Designing a small helical binder for a phage baseplate wedge protein

How do you grip a surface where greasy side chains lie right beside charged and polar ones? Covering a hydrophobic patch can mean burying a neighbour that would rather stay in water. That is the problem at this largely helical site on a baseplate wedge protein from an unclassified Caudoviricetes phage.

Here is the target: MFERFFKMSLLNDTFDDSGYGHEDFKTVIEDHLPILSRADNIDQVINVAPIDAARWEYDFSGLLRFLGVQPQYHWATMRVNGLRSADEYRSDLIQIKIPSKEVIDRLYNYYNTVIRKSAG

And here is the starting binder, 89 residues long: PSPEKLEHLEILVRQLALVFRNLVRAGASDDRKKEMLEEAIVAYFKPMGLGEVTKEDKEVLKKYVKEYVKENGGSELEFQRFAFAVLNN

In silico complex, binder last:
Amino acid sequence: MFERFFKMSLLNDTFDDSGYGHEDFKTVIEDHLPILSRADNIDQVINVAPIDAARWEYDFSGLLRFLGVQPQYHWATMRVNGLRSADEYRSDLIQIKIPSKEVIDRLYNYYNTVIRKSAG
Amino acid sequence: PSPEKLEHLEILVRQLALVFRNLVRAGASDDRKKEMLEEAIVAYFKPMGLGEVTKEDKEVLKKYVKEYVKENGGSELEFQRFAFAVLNN
């Protein structure tokens, strides 16, 4: 009982999502970076106060959580902003591009329908 | 096709190659390989807002498959054969 509750709580805080963190889906995201980076596919650009940028330096996932970005969108957001890992974040990057959740979800549905099916 | 659609079609070829590689790895039949490649094309167009698959789209895709194979080597010739079988219908 306690272990199940603890794991559920941990998943709520740091959970990357049920499948969005899978390496095959990350490949789908990588192939579509030019599409996701188009201005019409950026939902918003968030201007981060310098003090907050400094606070989350080397921890882009923490910054994204602070900004209200759901964990399943963290990888795509990281890549759209030119980062290959959360620890590459530097506080001089204060304009954070948030790619379209709708486009990311459409890519996931395609991945889940076709790519996963072809593997198995 | 618009420049945006052409970019999607180029990406789609890389996706089709991935689908084909997965099917080969899984030991899929020739019929299943063709079925899944056709399904992948249709399943990609709809969520990406590309409309219906046209004859012109298929010709562009065949061109991009040839370019993909040229860039990635002769090991992809089986992928090309199956992709062309699907796209020529």

The binder approaches with two helices. Helix 1 runs past the target's D31, H32, I35 and R38 and on toward I115, S118 and A119. Helix 2 meets the target's H32, R106, L107, Y110, K117 and S118.

Every structure and binding outcome here is a computational prediction, and none has been measured. We compare each variant with the reference, the best design up to that point, and its substitutions carry forward only if it becomes the new reference.

Variant 1. We begin with N88->D on binder helix 4, where the asparagine has no steady contact with the target. The substitution is predicted to be harmless, though no improvement, so the reference stays. The aspartate makes no steady contact either, which probably explains the indifference. A distant salt bridge between binder E7 and the target's R38 drops out at no apparent cost.

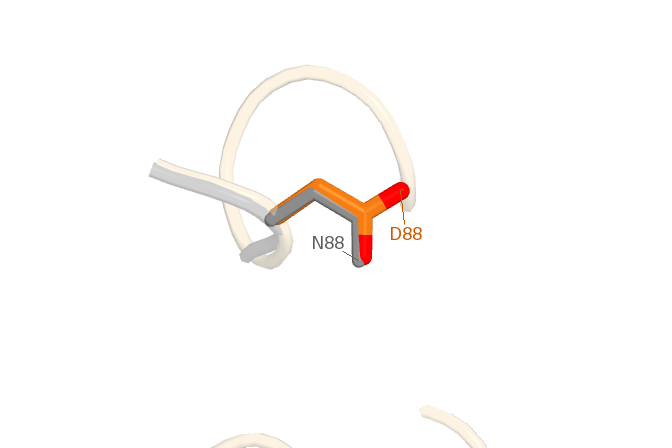
N88->D has no target residue near enough to draw; in the close-ups, old side chains are gray, new ones orange and target residues blue. In every panel, a dashed line is a polar contact in that particular model; the discussion ignores those that don't recur across predictions.

Variant 2. On helix 1, I11->R replaces an isoleucine that rests against the target's D31, H32 and I35. This is expected to hurt badly. The binder no longer has a reliable modelled placement, so we cannot read new contacts. Despite the nearby acid, a long, charged side chain probably fits poorly into this close-packed spot.

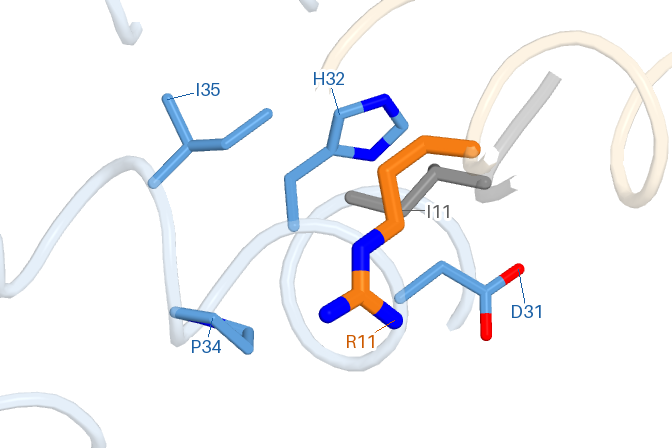
I11->R beside the target's D31, H32, P34 and I35.

Variant 3. Now take E4->D together with Y44->D. E4, on helix 1, forms a salt bridge with the target's R38, while Y44, on helix 2, hydrogen-bonds to the target's H32 and lies against both H32 and Y110. We expect a far weaker binder. Its position on the target becomes uncertain. Trading an aromatic ring for a small acid looks the more drastic change, but we cannot separate the two.

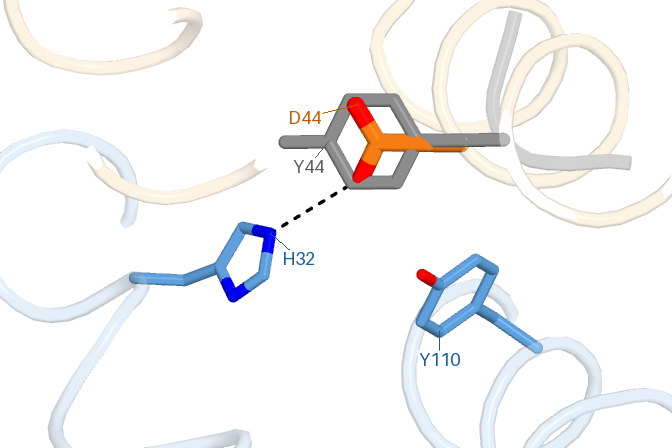
Y44->D with the target's H32 and Y110.

Variant 4. A40->F enlarges a helix 2 residue that only grazes the target's Y110 and V114. The substitution is predicted to be harmful. The ring does settle on V114, and binder residues 43, 47 and 48 gain contacts. But helix 1 loses the E4 salt bridge, along with the packing of I11 on the target's D31 and of Q15 on its Y110. The extra bulk may be shifting the whole binder.

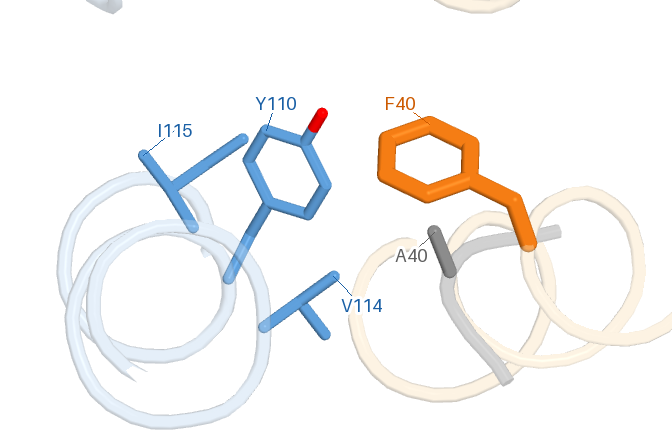
A40->F near the target's Y110, V114 and I115.

Variant 5. Farther along helix 2 comes P47->V. The proline touches the target's R106 and makes a backbone hydrogen bond to it. Valine is expected to help, and this becomes the reference. V47 lies against both R106 and Y110 of the target. That broader nonpolar contact plausibly outweighs losing the backbone bond and the hydrogen bond from binder Q15 to Y110.

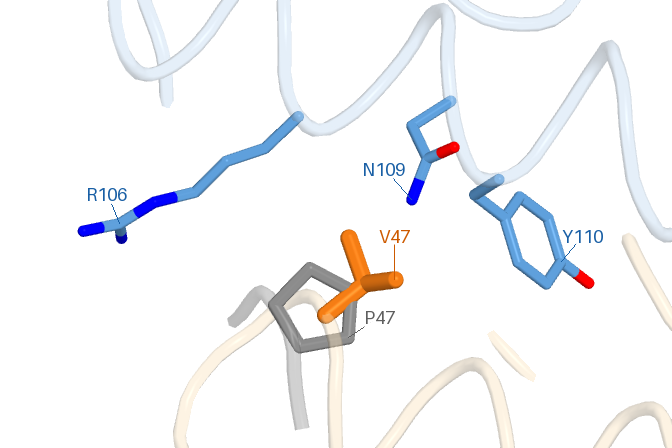
P47->V among the target's R106, N109 and Y110.

Variant 6. R14->N changes a helix 1 arginine that, in the current reference, forms a salt bridge with the target's D31. Predicted binding is essentially unchanged, and we keep the arginine. Asparagine hardly reaches D31, so the bridge seems to be worth little, as is common for ion pairs that compete with water.

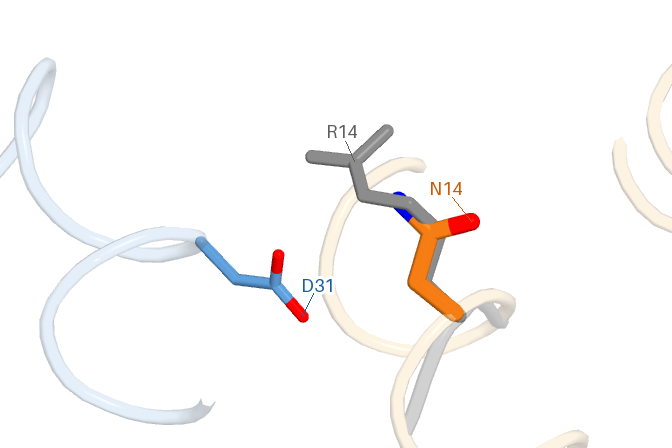
R14->N opposite the target's D31.

Variant 7. At the same position, R14->E puts an acid in place of that partner for the target's D31. This one is expected to be a weaker binder. The glutamate sits close to D31, and the two negative charges presumably repel. Giving up an attraction can evidently cost less than introducing a repulsion.

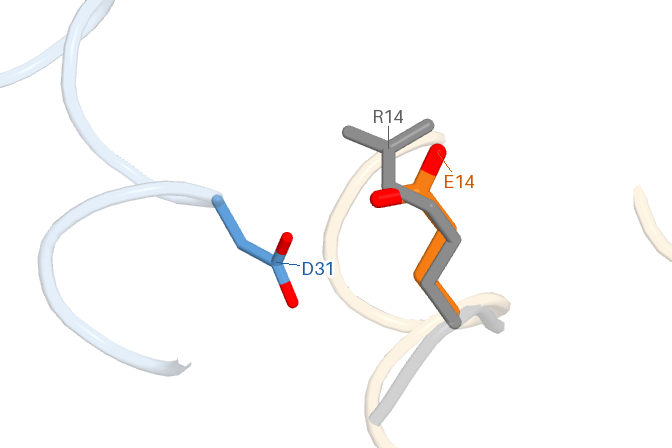
R14->E opposite the target's D31.

Variant 8. M36->P and A40->L both fall on helix 2. The methionine rests on the target's K117 and S118, and the alanine brushes its Y110 and V114. Together they are predicted to be very harmful. L40 packs against Y110 and V114, and binder V19 reaches the target's I115, but P36 keeps only a glancing touch on S118. Lost methionine packing, a proline straining the helix and bulk at 40 could each contribute.

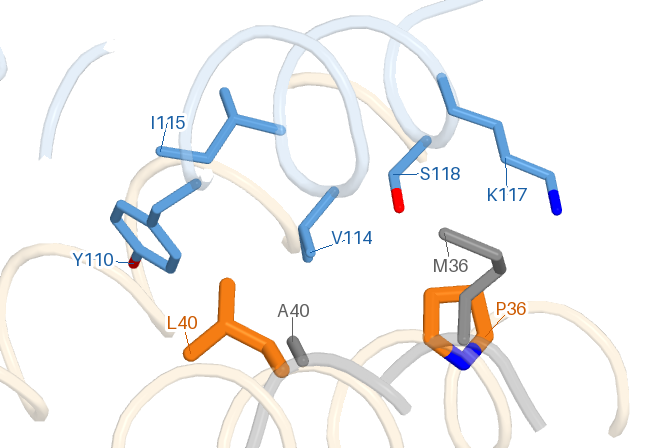
A40->L and M36->P along the target's Y110, V114, I115, K117 and S118.

Variant 9. Back on helix 1, L18->N swaps out a leucine that leans on the target's I115. The change is predicted to be neutral, and leucine stays. Asparagine scarcely touches I115, which suggests that this hydrophobic contact carries little of the load.

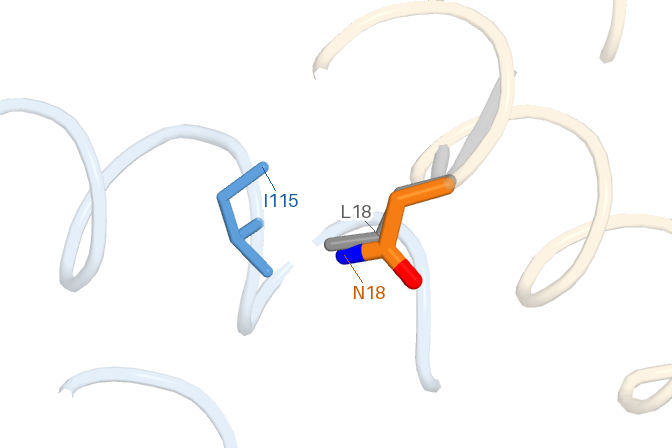
L18->N next to the target's I115.

Variant 10. Here A40->G comes with Y44->S. The alanine sits lightly by the target's Y110 and V114, and the tyrosine packs against its H32 and Y110, with a hydrogen bond to H32. The pair is expected to hurt a great deal. No dependable bound arrangement emerges. Serine has a hydroxyl but lacks tyrosine's reach and flat surface, while glycine can loosen a helix, so this variant alone cannot assign the blame.

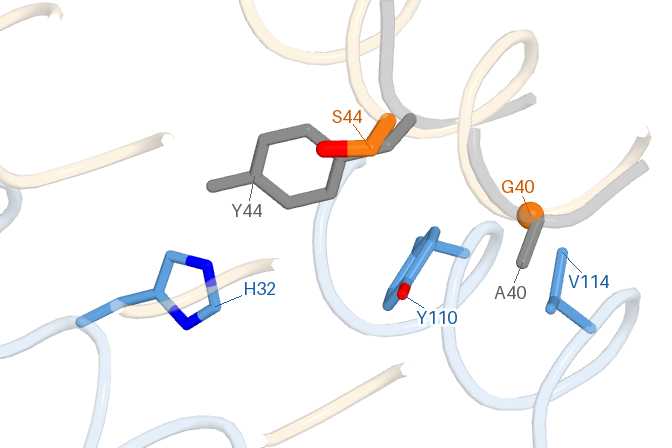
Y44->S and A40->G facing the target's H32, Y110 and V114.

Variant 11. Consider A26->D with R32->A. A26, on helix 1, just skims the target's S118 and A119, and R32, on helix 2, sits near the like-charged target residue K117. The result is expected to be a much weaker binder. A32 has no steady contact, and D26 lightly touches the target's S118, A119 and G120. Binder Q15 and R25 gain hydrogen bonds, while E4 loses its salt bridge. These contacts do not explain so large a drop.

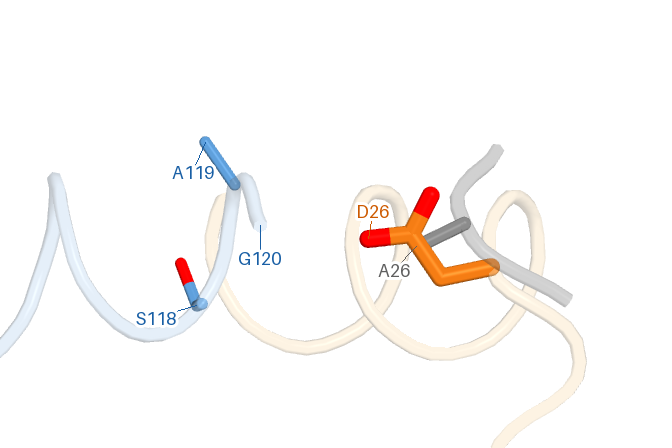
A26->D by the target's S118, A119 and G120.

Variant 12. L18->Y and A40->F put rings in place of the leucine on the target's I115 and the alanine by its Y110 and V114. The combination is predicted to be severely harmful. The modelled complex is too uncertain to give contacts. F40 was already unfavorable by itself in the starting design, and a second ring may add to the crowding.

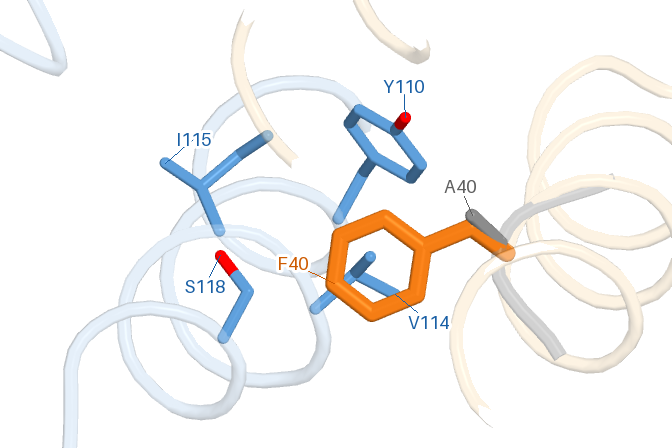
A40->F, with the variant laid onto the earlier design's pose, near the target's Y110, V114, I115 and S118.

Variant 13. A26->I enlarges the helix 1 alanine that skims the target's S118 and A119. We expect it neither to help nor to hurt, so the reference stands. Isoleucine now packs on A119, but a small contact at the rim of the site probably adds little.

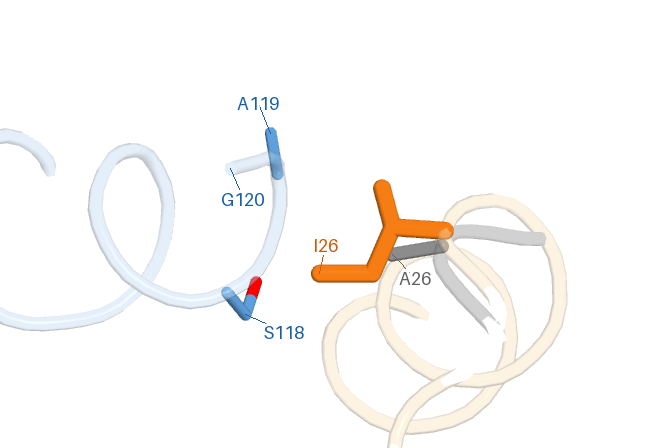
A26->I by the target's S118, A119 and G120.

Variant 14. One helical turn back, N22->D alters an asparagine that hydrogen-bonds to the target's S118 and lies against S118 and A119. This substitution is expected to hurt sharply. Aspartate, almost identical in shape, keeps the packing but loses the hydrogen bond. The likely reason is that an amide can donate a hydrogen bond, whereas a carboxylate cannot and is also costly to shield from water.

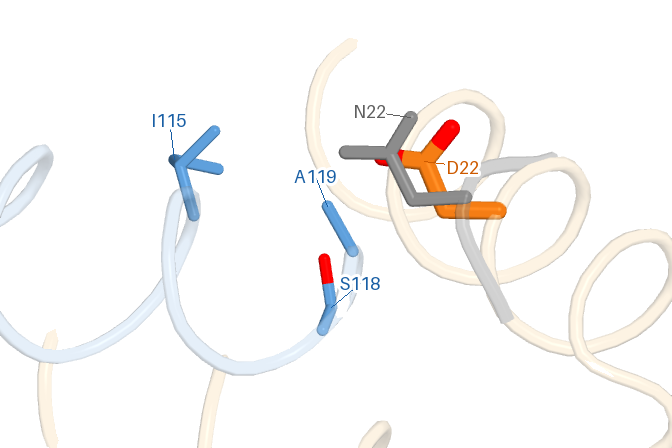
N22->D with the target's I115, S118 and A119.

Variant 15. A40->G, by itself, removes the methyl group that grazes the target's Y110 and V114. It is predicted to be helpful and joins V47 in the new reference. Glycine also touches those residues only faintly, but binder A43 now packs on Y110. Helix 2 can probably settle closer, which fits the poor showing of larger residues here. It also points to Y44->S as the trouble in variant 10.

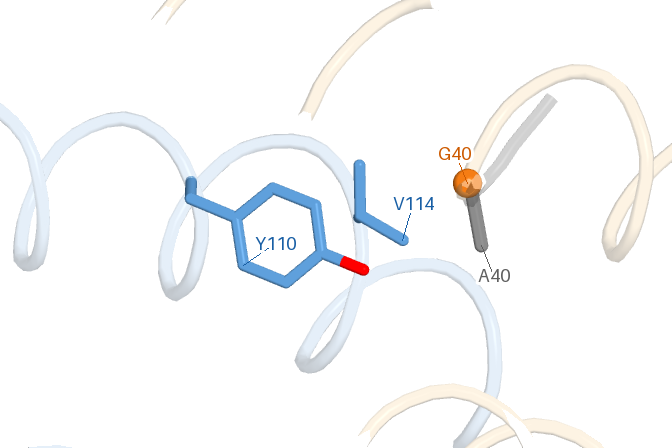
A40->G facing the target's Y110 and V114.

Variant 16. We now pair I11->P on helix 1 with A43->F on helix 2. The isoleucine contacts the target's D31, H32 and I35, and the alanine its Y110. This variant is expected to be a stronger binder, so both substitutions carry forward. F43 spreads across the target's N109, Y110, T113 and V114, while P11 keeps D31 and H32 but gives up I35. Binder E7 regains its salt bridge to R38, and V19 meets I115. Wider coverage by the ring and a compact residue at 11 may both matter, but neither is tested alone.

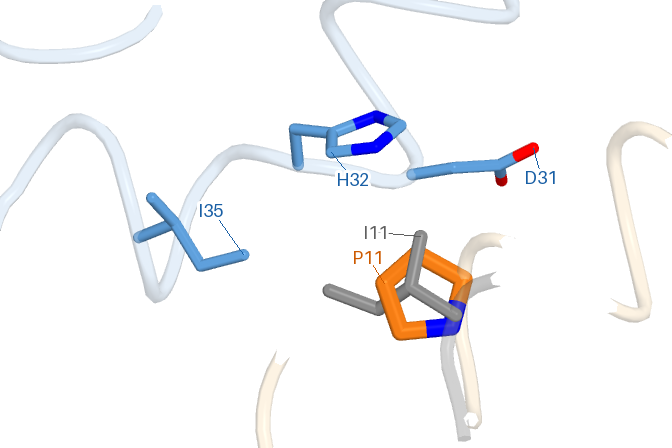
I11->P beside the target's D31, H32 and I35.

Variant 17. F43->V trims the ring that covers the target's N109, Y110, T113 and V114. The prediction is that this is harmless, with no gain, and F43 remains. Valine still contacts Y110 and V114, and binder V47 picks up N109. A modest hydrophobic side chain appears sufficient, so we should not credit the previous gain to the ring as such.

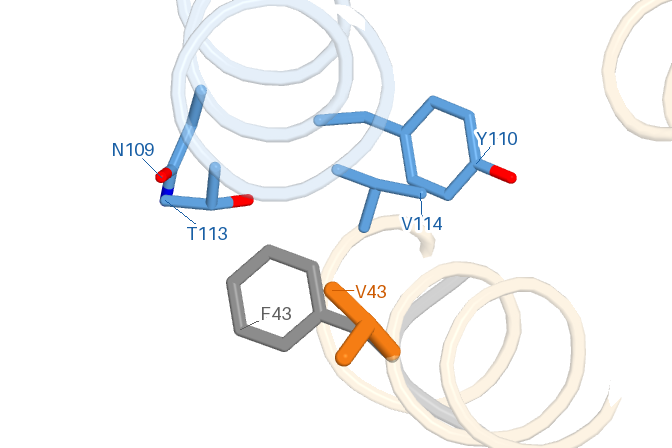
F43->V against the target's N109, Y110, T113 and V114.

Variant 18. On helix 1, E7->L is combined with L12->K. The glutamate rests on the target's I35 and forms a salt bridge with R38, and the leucine only brushes its Y110. A far weaker binder is expected. L7 keeps I35 but loses the bridge, and K12 remains marginal to Y110. Binder Q15 trades its hydrogen bond to the target's D31 for one to Y110 and leaves H32, while R14 forms a salt bridge with D31. Since the E7 bridge disappeared harmlessly in variant 1, the lysine or the shift around Q15 may share the blame.

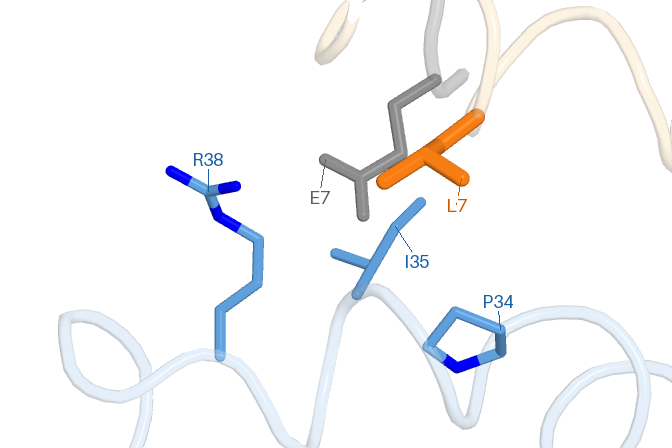
E7->L near the target's P34, I35 and R38.

The best design overall is variant 16, which carries I11->P, A40->G, A43->F and P47->V. It is expected to be a far stronger binder than the start, and its interface is modelled with confidence.

Here is its sequence: PSPEKLEHLEPLVRQLALVFRNLVRAGASDDRKKEMLEEGIVFYFKVMGLGEVTKEDKEVLKKYVKEYVKENGGSELEFQRFAFAVLNN

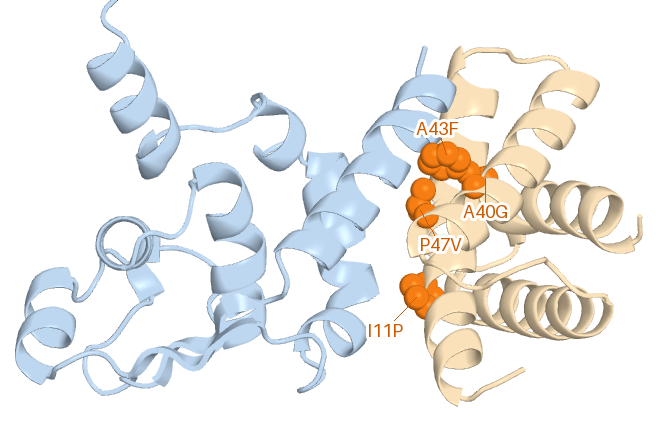
The whole final complex, with the target pale blue, the binder pale orange and the side chains that differ from the start as orange spheres.

So what does this target want? The predictions favor a binder that fits closely around the target's Y110. That means glycine at binder position 40, whose backbone hydrogen-bonds to Y110 in the final model, with phenylalanine or valine at 43 and valine at 47. They favor keeping Y44 against the target's H32 and Y110, and the neutral amide of N22 on its S118.

On helix 1, the preferred design also has a compact, nonpolar residue at 11, Q15 hydrogen-bonded to the target's D31, and E7 paired with its R38. On helix 2, M36 and E39 meet the target's K117, and M48 its L107, although none of these supporting residues is tested in isolation. There is some latitude, with asparagine tolerated at 14 or 18, isoleucine at 26 and aspartate at 88.

The predictions argue against bulk at 40, arginine at 11, acids at 14 or 22, and shrinking Y44. They favor a close fit with compatible polar partners, even where a larger side chain would touch more of the target.